# Reshaping a minibinder against a PadR family regulator

Our target is a bacterial PadR family transcriptional regulator: MIGGERLLELTVLGVLADQELHGYELKKRLTELLGTMSSVSFGSLYPALNRLERTGQVAVVEAESDTSPIPTSGSLTGEVAAYRARRGRTARGRRGKKVYSITPSGRARLRDLLLDHTGDDRSFSIRVAFCRHLNPQDRIDLFQRRRTEVAAQLAERSASRSDRRIDKYLGLLREHHDEALERDLAWLDRLVSEERQTQSDAQPEHEPSGGSRT

We start from this 64-residue minibinder: MSEEEREEYREIMAEFLEEFEELLEEAMEEFMKTGNPEDLPEIMIMMSFLMELYRELEEFEEEQ

Here is the predicted structure of the unmutated complex.
Amino acid sequence: MIGGERLLELTVLGVLADQELHGYELKKRLTELLGTMSSVSFGSLYPALNRLERTGQVAVVEAESDTSPIPTSGSLTGEVAAYRARRGRTARGRRGKKVYSITPSGRARLRDLLLDHTGDDRSFSIRVAFCRHLNPQDRIDLFQRRRTEVAAQLAERSASRSDRRIDKYLGLLREHHDEALERDLAWLDRLVSEERQTQSDAQPEHEPSGGSRT
Amino acid sequence: MSEEEREEYREIMAEFLEEFEELLEEAMEEFMKTGNPEDLPEIMIMMSFLMELYRELEEFEEEQ
């Protein structure tokens, strides 16, 4: 599914925009955000990270930490041992951990992905999670666009002709879905209101009245 | 996928594996010293990631 790759790209860039992360923390954050909604396998993550690095949106730096304690280990399976033996690479006793960071190009891509209106409900939730990386007007635009989409869905469902042949349980499911959309609409109104209040709190003291306007 | 691309993938997966193994080992040692049950949820996450990584690497090697 093409949409899954785009959502993963958005989420990787969003997480890295907050801070540089090594692989465990990155995987953990991605799993928390995308969990059961999408598969965040290592097989999906590696191609995404490789592509982002090749296109200059993510940089990879090896952190040289010589203060790491080296615990003794004996819990690995034979599969891991066979893989390491097959590689034939044992020269790096202290390979640094890779640290992933977002670049200026990556931040530009993140903003483009946040403003891309072709996403679904799942991608909107992720966009809210990272909307702090948008300027205030773009955040309002993001929320209002979604509000328009939800209002249109409600209008379309209301305009559908009532079919008296609707099964009881399908009717209950329709009611549940309509109530969810109404709740989403109220929530989006609140997001816009809170964003406008945040802008008022962050701006310098306004002229009380426009005395300079003549 | 070329043989060069497959080898690069193995290197990256091995680096993840090494990193997660070290983290788990450190967490287990601390748990063995303290016995603090609040450490267990993080250890379980580390173990689940390691199991996922082993499974994916096994599946990758079985592909032709």
């Amino acid at each position: 599914m093409i949409g899954g790759e785009r959502l993963l790209e958005l989420t990787v860039l969003g997480v890295l925009a907050d801070q540089e992360l090594h692989g465990y923390e990155l995987k953990k954050r991605l799993t928390e955000l995308l969990g059961t909604m999408s598969s965040v396998s290592f097989g999906s993550l590696y191609p995404a990270l490789n592509r982002l690095e090749r296109t200059g949106q993510v940089a990879v730096v090896e952190a040289e930490s010589d203060t790491s304690p080296i615990p003794t280990s004996g819990s690995l399976t034979g599969e891991v041992a066979a893989y390491r033996a097959r590689r034939g690479r044992t020269a790096r006793g202290r390979r640094g951990k890779k640290v992933y960071s977002i670049t200026p190009s990556g931040r530009a891509r993140l903003r483009d992905l946040l403003l891309d209106h072709t996403g679904d409900d799942r991608s909107f939730s992720i966009r809210v999670a990272f909307c702090r990386h948008l300027n205030p007007q773009d955040r309002i635009d993001l929320f209002q666009r979604r509000r328009t989409e939800v209002a249109a869905q409600l209008a379309e469902r209301s305009a559908s002709r009532s079919d008296r042949r609707i099964d009881k349980y399908l009717g209950l499911l329709r009611e549940h879905h309509d109530e969810a959309l109404e709740r989403d609409l109220a929530w989006l109104d609140r997001l816009v209101s809170e964003e406008r209040q945040t802008q008022s709190d962050a701006q310098p003291e306004h002229e009380p009245s426009g005395g300079s306007r003549t | 996928m070329s043989e060069e691309e497959r080898e690069e993938y193995r290197e990256i997966m091995a680096e993840f594996l090494e990193e997660f193994e070290e983290l788990l080992e450190e967490a287990m040692e601390e748990f063995m010293k303290t016995g603090n049950p609040e450490d267990l949820p993080e250890i379980m996450i580390m173990m689940s990631f390691l199991m996922e990584l082993y499974r994916e690497l096994e599946e990758f090697e079985e592909e032709q």

The binder lays two helices across the target's aromatic residues Tyr24, Phe42 and Tyr46. Around them, the target presents positive charges, including Lys27, Lys28, Lys97 and Lys98. Every structure and outcome here comes from prediction, with nothing measured in a laboratory.

We compare each candidate with the baseline, the best design so far, and carry its mutations forward only if it improves on that design. All mutations are in the binder.

## The periphery and the aromatic center

We begin with Ala14→Arg in the first helix and Glu61→Leu in the second. Neither original residue has a steady partner on the target. The candidate comes out behind in the prediction. The new side chains find no partners either, and although the binder shifts, the contacts do not explain the loss.

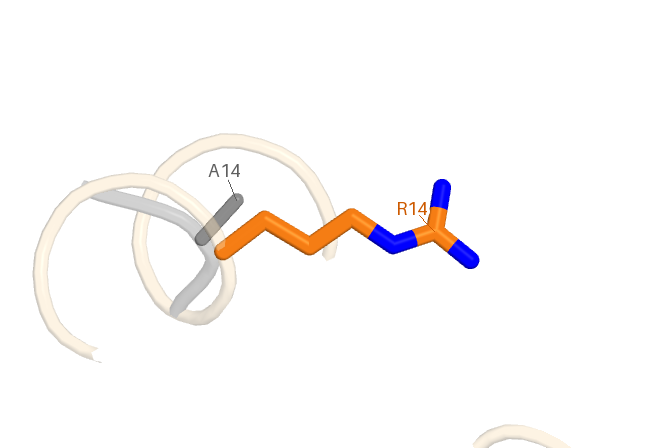
Ala14→Arg, with the old binder laid onto the new pose, the old side chain gray and the new orange; target residues, otherwise blue, are too distant to appear. These views use one predicted model apiece and draw its polar contacts as dashes; the text goes by what most predictions agree on, which may be fewer bonds.

Next we combine Glu42→Phe, Ile45→Tyr, Met46→Leu and Glu56→Ser along the second helix. Glu42 hydrogen-bonds to target Tyr24 and pairs with target Lys28, while Ile45 grazes both. Met46 rests on that tyrosine, and Glu56 hydrogen-bonds to the target backbone at Phe42 and Gly43. Predicted affinity decreases sharply. No reliable binding arrangement emerges; losing polar contacts at both ends of this stretch may contribute.

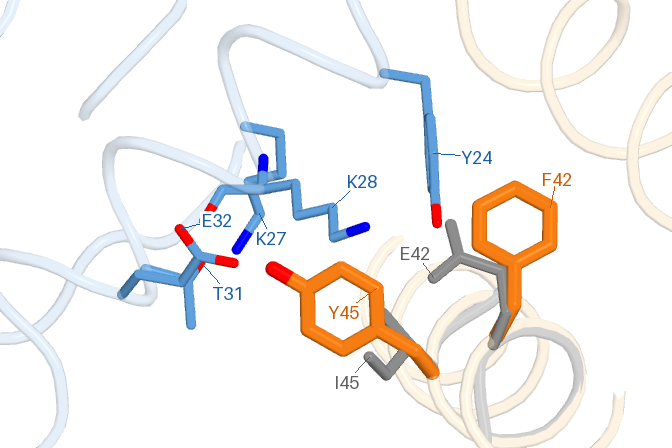
Glu42→Phe and Ile45→Tyr, overlaid on the baseline pose near target Tyr24, Lys27 and Lys28.

Now consider Phe16→Lys, Leu23→Phe, Glu42→Pro and Leu53→Phe. Binder Phe16 and Leu53 lie against target Phe42, and binder Leu23 and Glu42 against target Tyr24. This candidate is predicted to bind far more weakly, and it cannot be placed with confidence. A charge in a hydrophobic contact and a proline within a helix are both plausible causes.

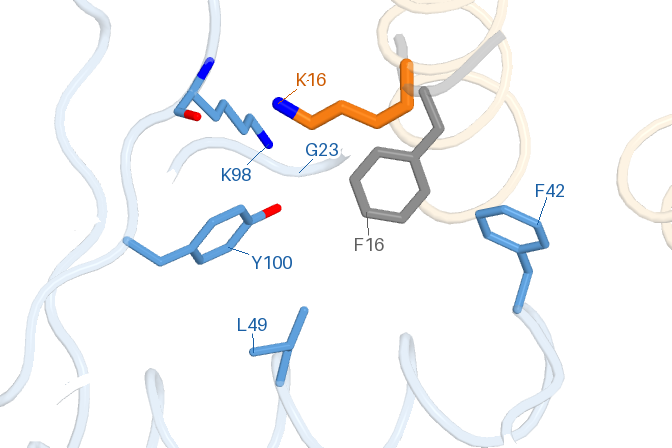
Phe16→Lys, overlaid on the baseline pose near target Gly23, Phe42 and Lys98.

Another candidate carries Glu15→Gln, Glu21→Asn, Glu42→Gln and Phe49→Met. Glu15 and Glu42 form salt bridges with target Lys98 and Lys28, Glu21 has no regular partner, and Phe49 spans target Tyr24, Lys27 and Lys28. The prediction puts it far behind, with its position unresolved. Giving up two charge pairs and a broad ring together may cost too much.

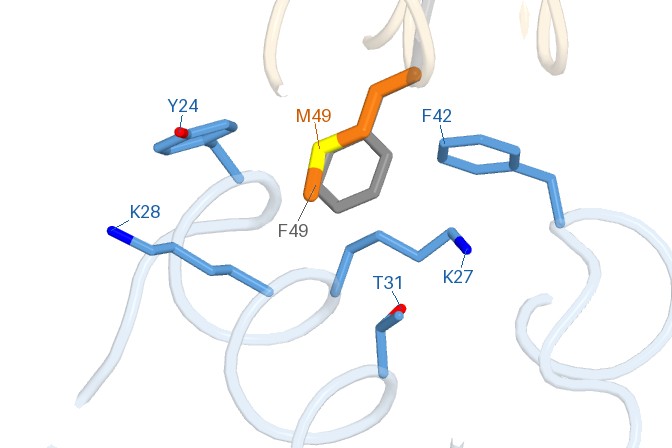
Phe49→Met, overlaid on the baseline pose near target Tyr24, Lys27, Lys28 and Phe42.

Take Leu23→Phe with Leu53→Ala, replacing leucines that touch target Tyr24 and Phe42, respectively. Predicted affinity decreases. Yet the new phenylalanine reaches target His22 and Lys97 as well as Tyr24, and the alanine still meets target Phe42. These contacts offer no clear explanation, and we cannot blame either mutation alone.

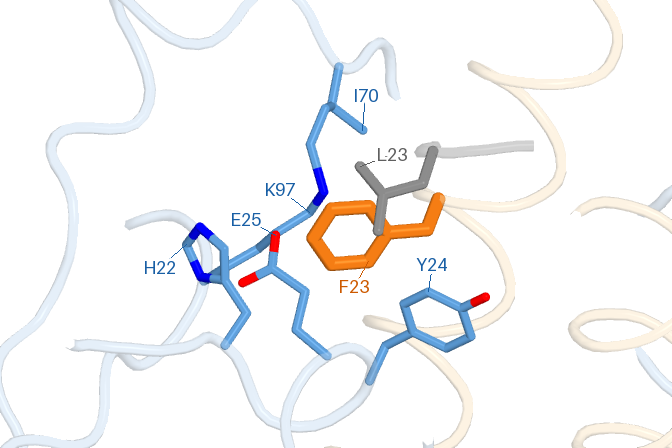
Leu23→Phe beside target His22, Tyr24 and Lys97.

We move to Leu23→Asp, Phe49→Gly, Glu56→Tyr and Glu61→Arg. Leu23 and Phe49 help cover target Tyr24, Glu56 holds the target backbone at Phe42 and Gly43, and Glu61 lacks a partner. The candidate comes out far behind in the prediction, with no dependable placement. Aspartate and glycine probably strip away hydrophobic cover, and glycine may also loosen the helix.

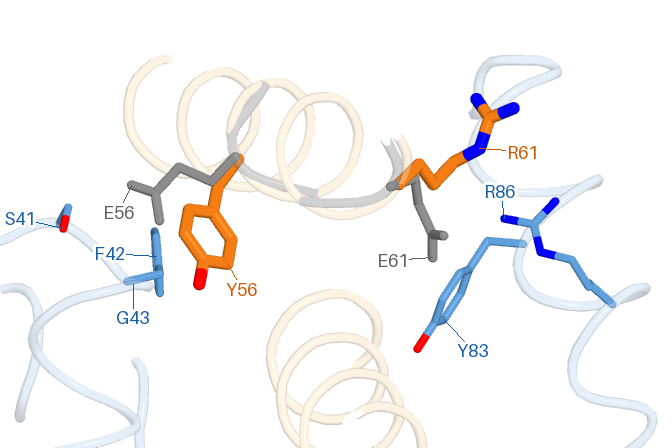
Glu56→Tyr and Glu61→Arg, overlaid on the baseline pose near target Ser41, Phe42, Gly43 and Arg86.

## The rim and its polar contacts

Here we try Tyr9→Met and Glu21→His in the first helix. Tyr9 only brushes target Gly43, and Glu21 makes no lasting contact. Predicted affinity is about the same, so the baseline stays. In a shifted pose, the methionine meets target Tyr46 and Pro47, and binder Ile12 reaches target Asn50, but binder Met13 leaves target Phe42. The gains and the loss may cancel.

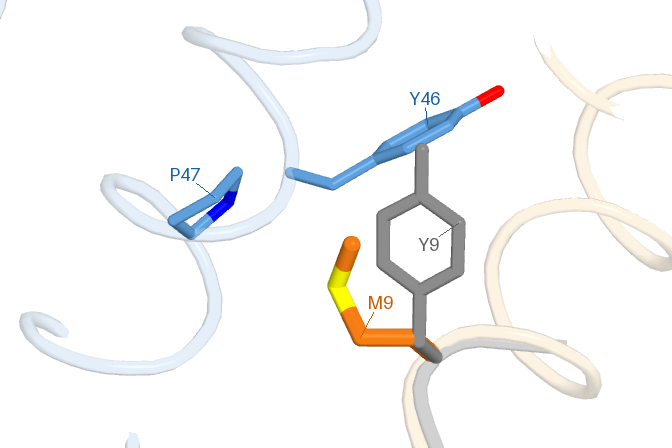
Tyr9→Met near target Tyr46 and Pro47, with the old binder laid onto the new pose.

Our next set is Glu11→Arg, Glu42→Trp, Glu58→Gln and Glu61→Leu. Of these glutamates, only Glu42 steadily engages the target, at its Tyr24 and Lys28. Predicted binding is much weaker, and the complex is uncertain. Tryptophan may be too bulky there, or removing four negative charges may reduce attraction to this lysine-rich site.

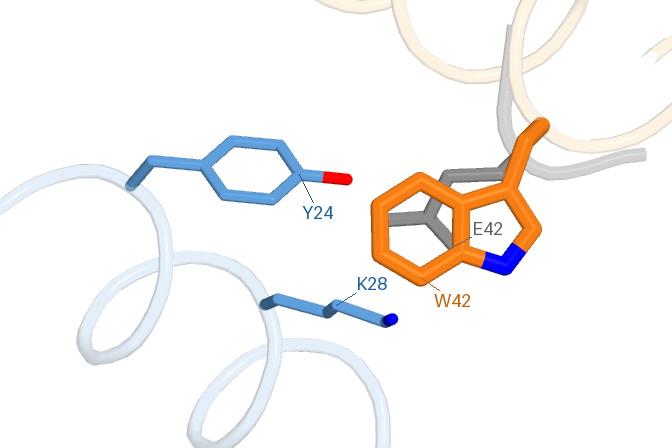
Glu42→Trp, overlaid on the baseline pose near target Tyr24 and Lys28.

What about Glu29→Met with Glu56→Tyr? Glu29 has no steady contact, whereas Glu56 lies against target Ser41 and Phe42 and hydrogen-bonds to the backbone there. The pair comes out behind in the prediction. The tyrosine touches target Phe42, Gly43 and Tyr46 without those bonds. As the binder shifts, its first helix gains some contacts but loses those from Met13 to target Phe42 and Glu19 to target Lys97. A carboxylate probably suits exposed backbone NH groups better than a ring does.

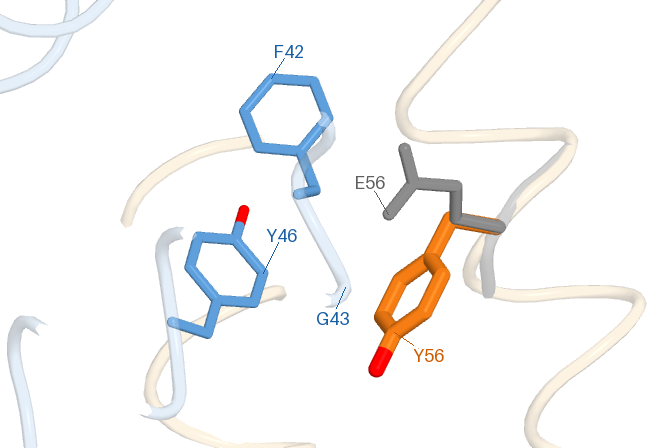
Glu56→Tyr near target Phe42, Gly43 and Tyr46, with the old binder laid onto the new pose.

Then come Leu17→Gln, Phe20→Tyr, Glu29→Leu and Glu42→Lys. Leu17 and Glu29 lack regular partners, Phe20 sits against target Gly23, Tyr24 and Phe42, and Glu42 bonds to target Tyr24 and Lys28. This candidate is predicted to bind more weakly. The pose moves, the new tyrosine hydrogen-bonds to the backbone of target Gly23, and the lysine merely skims target Tyr24. Repulsion from target Lys28 could contribute, as could burying a hydroxyl.

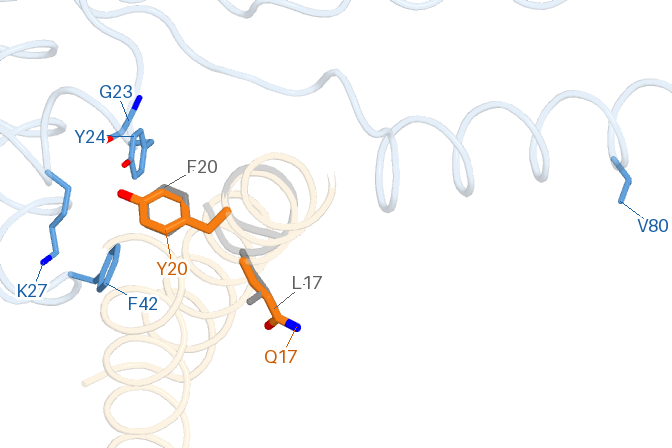
Phe20→Tyr and Leu17→Gln near target Gly23, Tyr24 and Phe42.

Now we make Glu18→Arg, Glu22→Ser, Ile45→Thr and Glu52→Arg. Glu18 has no stable partner, Glu22 grazes target Lys97, and Ile45 grazes target Tyr24 and Lys28. Glu52 forms a salt bridge with target Lys27 and leans on target Phe42. Predicted affinity decreases steeply, leaving no trustworthy pose. One likely factor is the reversal at binder position 52, which would set a positive charge against a lysine.

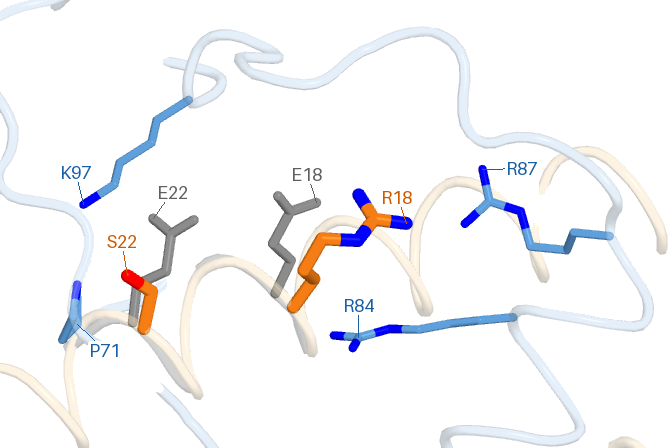
Glu18→Arg and Glu22→Ser, overlaid on the baseline pose near target Arg84, Arg87 and Lys97.

## The hydrophobic face of the helices

We turn to Phe16→Val and Met46→Leu, whose original side chains rest on target Phe42 and Tyr24, respectively. The candidate comes out ahead in the prediction and becomes the baseline, carrying both mutations forward.

Valine touches target Phe42 and Tyr46, while leucine keeps the contact with target Tyr24. The binder resettles: its Glu8 forms a salt bridge with target Arg54, its Tyr9 meets target Pro47, and its Ile12 meets target Asn50. In exchange, binder Glu19, Phe20 and Leu23 lose their packing against target Lys97, Gly23 and Tyr24, respectively. The smaller valine may let the start of the first helix approach the target, though we cannot separate its effect from the leucine's.

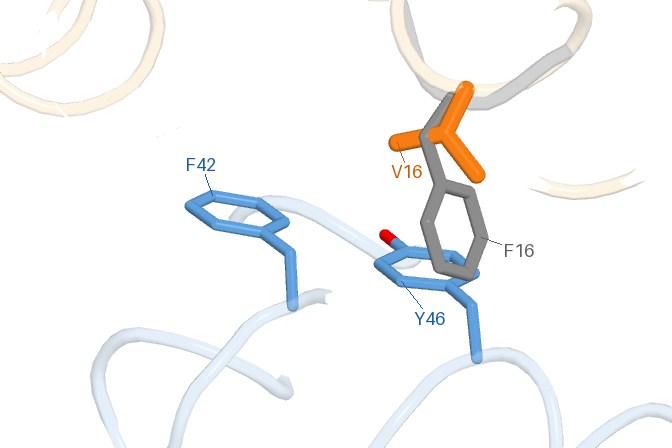
Phe16→Val near target Phe42 and Tyr46, with the old binder laid onto the new pose.

To this baseline we add Glu7→Leu, Phe20→Leu, Leu23→Phe and Tyr54→Arg. Glu7 and Tyr54 have no steady contacts. Phe20 now touches target Tyr24, Phe42 and Tyr46, and Leu23 scarcely reaches target Tyr24. Predicted affinity increases, and all four mutations join the baseline.

Binder Leu20 still covers target Tyr24 and Phe42, and binder Phe23 spreads across target His22, Tyr24 and Lys97; the other two new residues stay unengaged. Binder Glu19 regains target Lys97 and hydrogen-bonds to the backbone of target Lys98, while binder Ile45 loses target Tyr24. Recall that Leu23→Phe reaches the same partners in an earlier candidate that falls behind. Perhaps the ring pays off only with smaller neighbors along its helix.

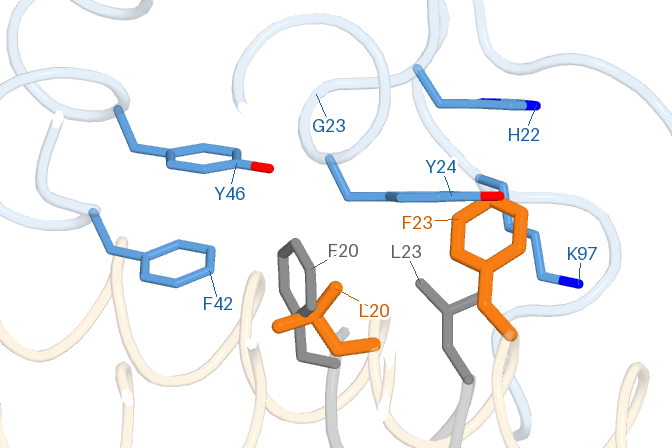
Phe20→Leu and Leu23→Phe near target His22, Tyr24, Phe42 and Lys97.

## Salt bridges and their neighbors

Next are Glu8→Gln, Glu18→Arg, Glu19→Val and Phe49→Tyr. Glu8 bonds to target Asn50 and Arg54, Glu18 has no partner, Glu19 engages target Lys97 and Lys98, and Phe49 covers target Tyr24, Lys27, Lys28 and Phe42. The prediction places this candidate behind. With the binder displaced, glutamine and valine make only glancing contacts, and tyrosine misses target Lys28. The lost polar bonds along the first helix plausibly account for part of the decline.

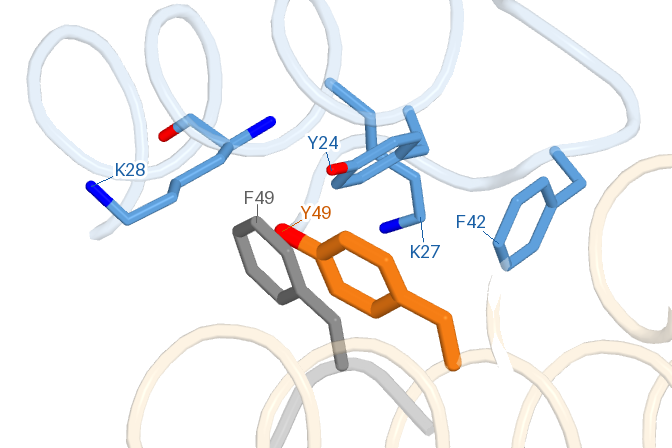
Phe49→Tyr among target Tyr24, Lys27, Lys28 and Phe42.

Consider Leu20→Glu with Glu52→Trp. Leu20 lies against target Tyr24 and Phe42, and Glu52 pairs with target Lys27 while touching target Phe42. The candidate is predicted to bind far more weakly. There is no credible pose to inspect, but we can suspect the cost of burying a charge between aromatic rings while removing a salt bridge.

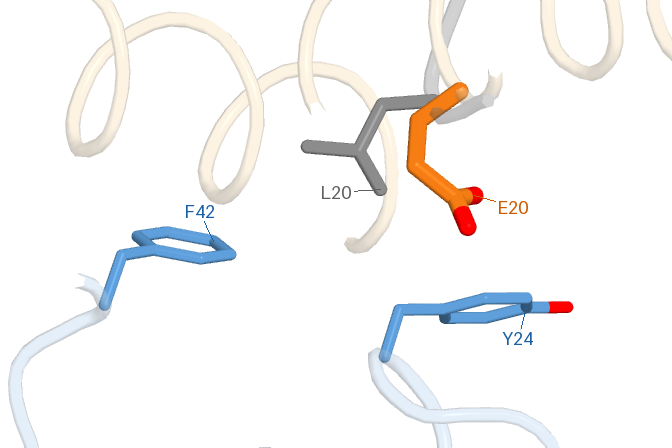
Leu20→Glu, overlaid on the baseline pose near target Tyr24 and Phe42.

We also try Glu8→Phe, Glu22→Asp, Glu26→Pro and Glu52→Arg. Glu8, Glu26 and Glu52 form salt bridges with target Arg54, Lys97 and Lys27, respectively, and Glu22 brushes target Lys97. Predicted affinity decreases greatly, and the binder's placement becomes unclear. Removing three charge pairs probably hurts, and proline may distort the first helix.

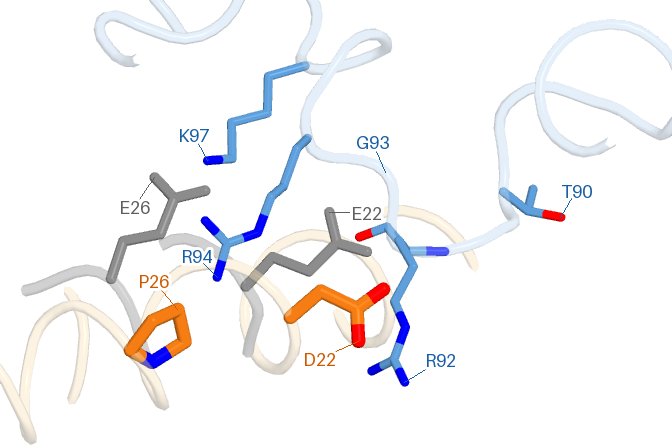
Glu22→Asp and Glu26→Pro, overlaid on the baseline pose near target Arg92, Arg94 and Lys97.

Now take Glu42→Ala and Leu53→Ala. In this baseline, Glu42 hydrogen-bonds to target Tyr24 and Leu53 rests on target Phe42. The candidate comes out about level in the prediction, and we keep the baseline. Binder Ala42 has no steady contact, but binder Ala53 still touches target Phe42. Elsewhere, binder Ile12 gains target Pro47 and binder Met13 loses target Gly43. Apparently neither larger side chain is essential here, which cautions us against blaming earlier losses simply on removing Glu42.

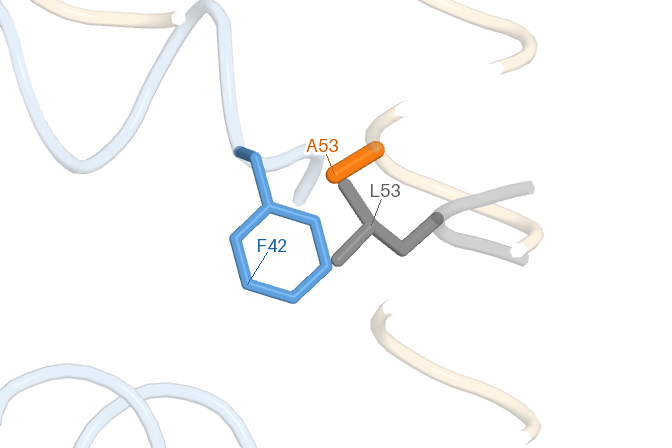
Leu53→Ala beside target Phe42.

## The whole interface

The best design overall carries Glu7→Leu, Phe16→Val, Phe20→Leu, Leu23→Phe, Met46→Leu and Tyr54→Arg. It comes out far ahead of the start in the prediction, with a confidently modelled interface.

Here is its sequence: MSEEERLEYREIMAEVLEELEEFLEEAMEEFMKTGNPEDLPEIMILMSFLMELRRELEEFEEEQ

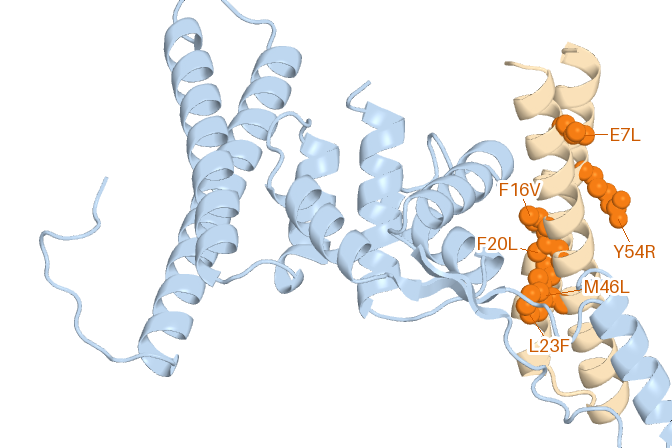
The final complex, with the target pale blue, the binder pale orange and side chains that differ from the start as orange spheres.

So what does this target want? The predictions favor a hydrophobic face over its Tyr24, Phe42 and Tyr46. On the binder, that means compact aliphatic side chains at 16 and 20 combined with phenylalanines at 23 and 49, supported by Ile12, Met13 and Leu46. Binder positions 42 and 53 appear to tolerate alanine in this setting.

Around that face, the predictions favor acidic side chains: binder Glu8, Glu15, Glu26 and Glu52 opposite target Arg54, Lys98, Lys97 and Lys27, with binder Glu19 and Glu56 bonding to the target backbone. Because the mutations come in groups, these individual roles remain inferences. Taken together, the predictions argue against charges in the hydrophobic center, positive residues facing the target's lysines, and proline or glycine within the contacting helices.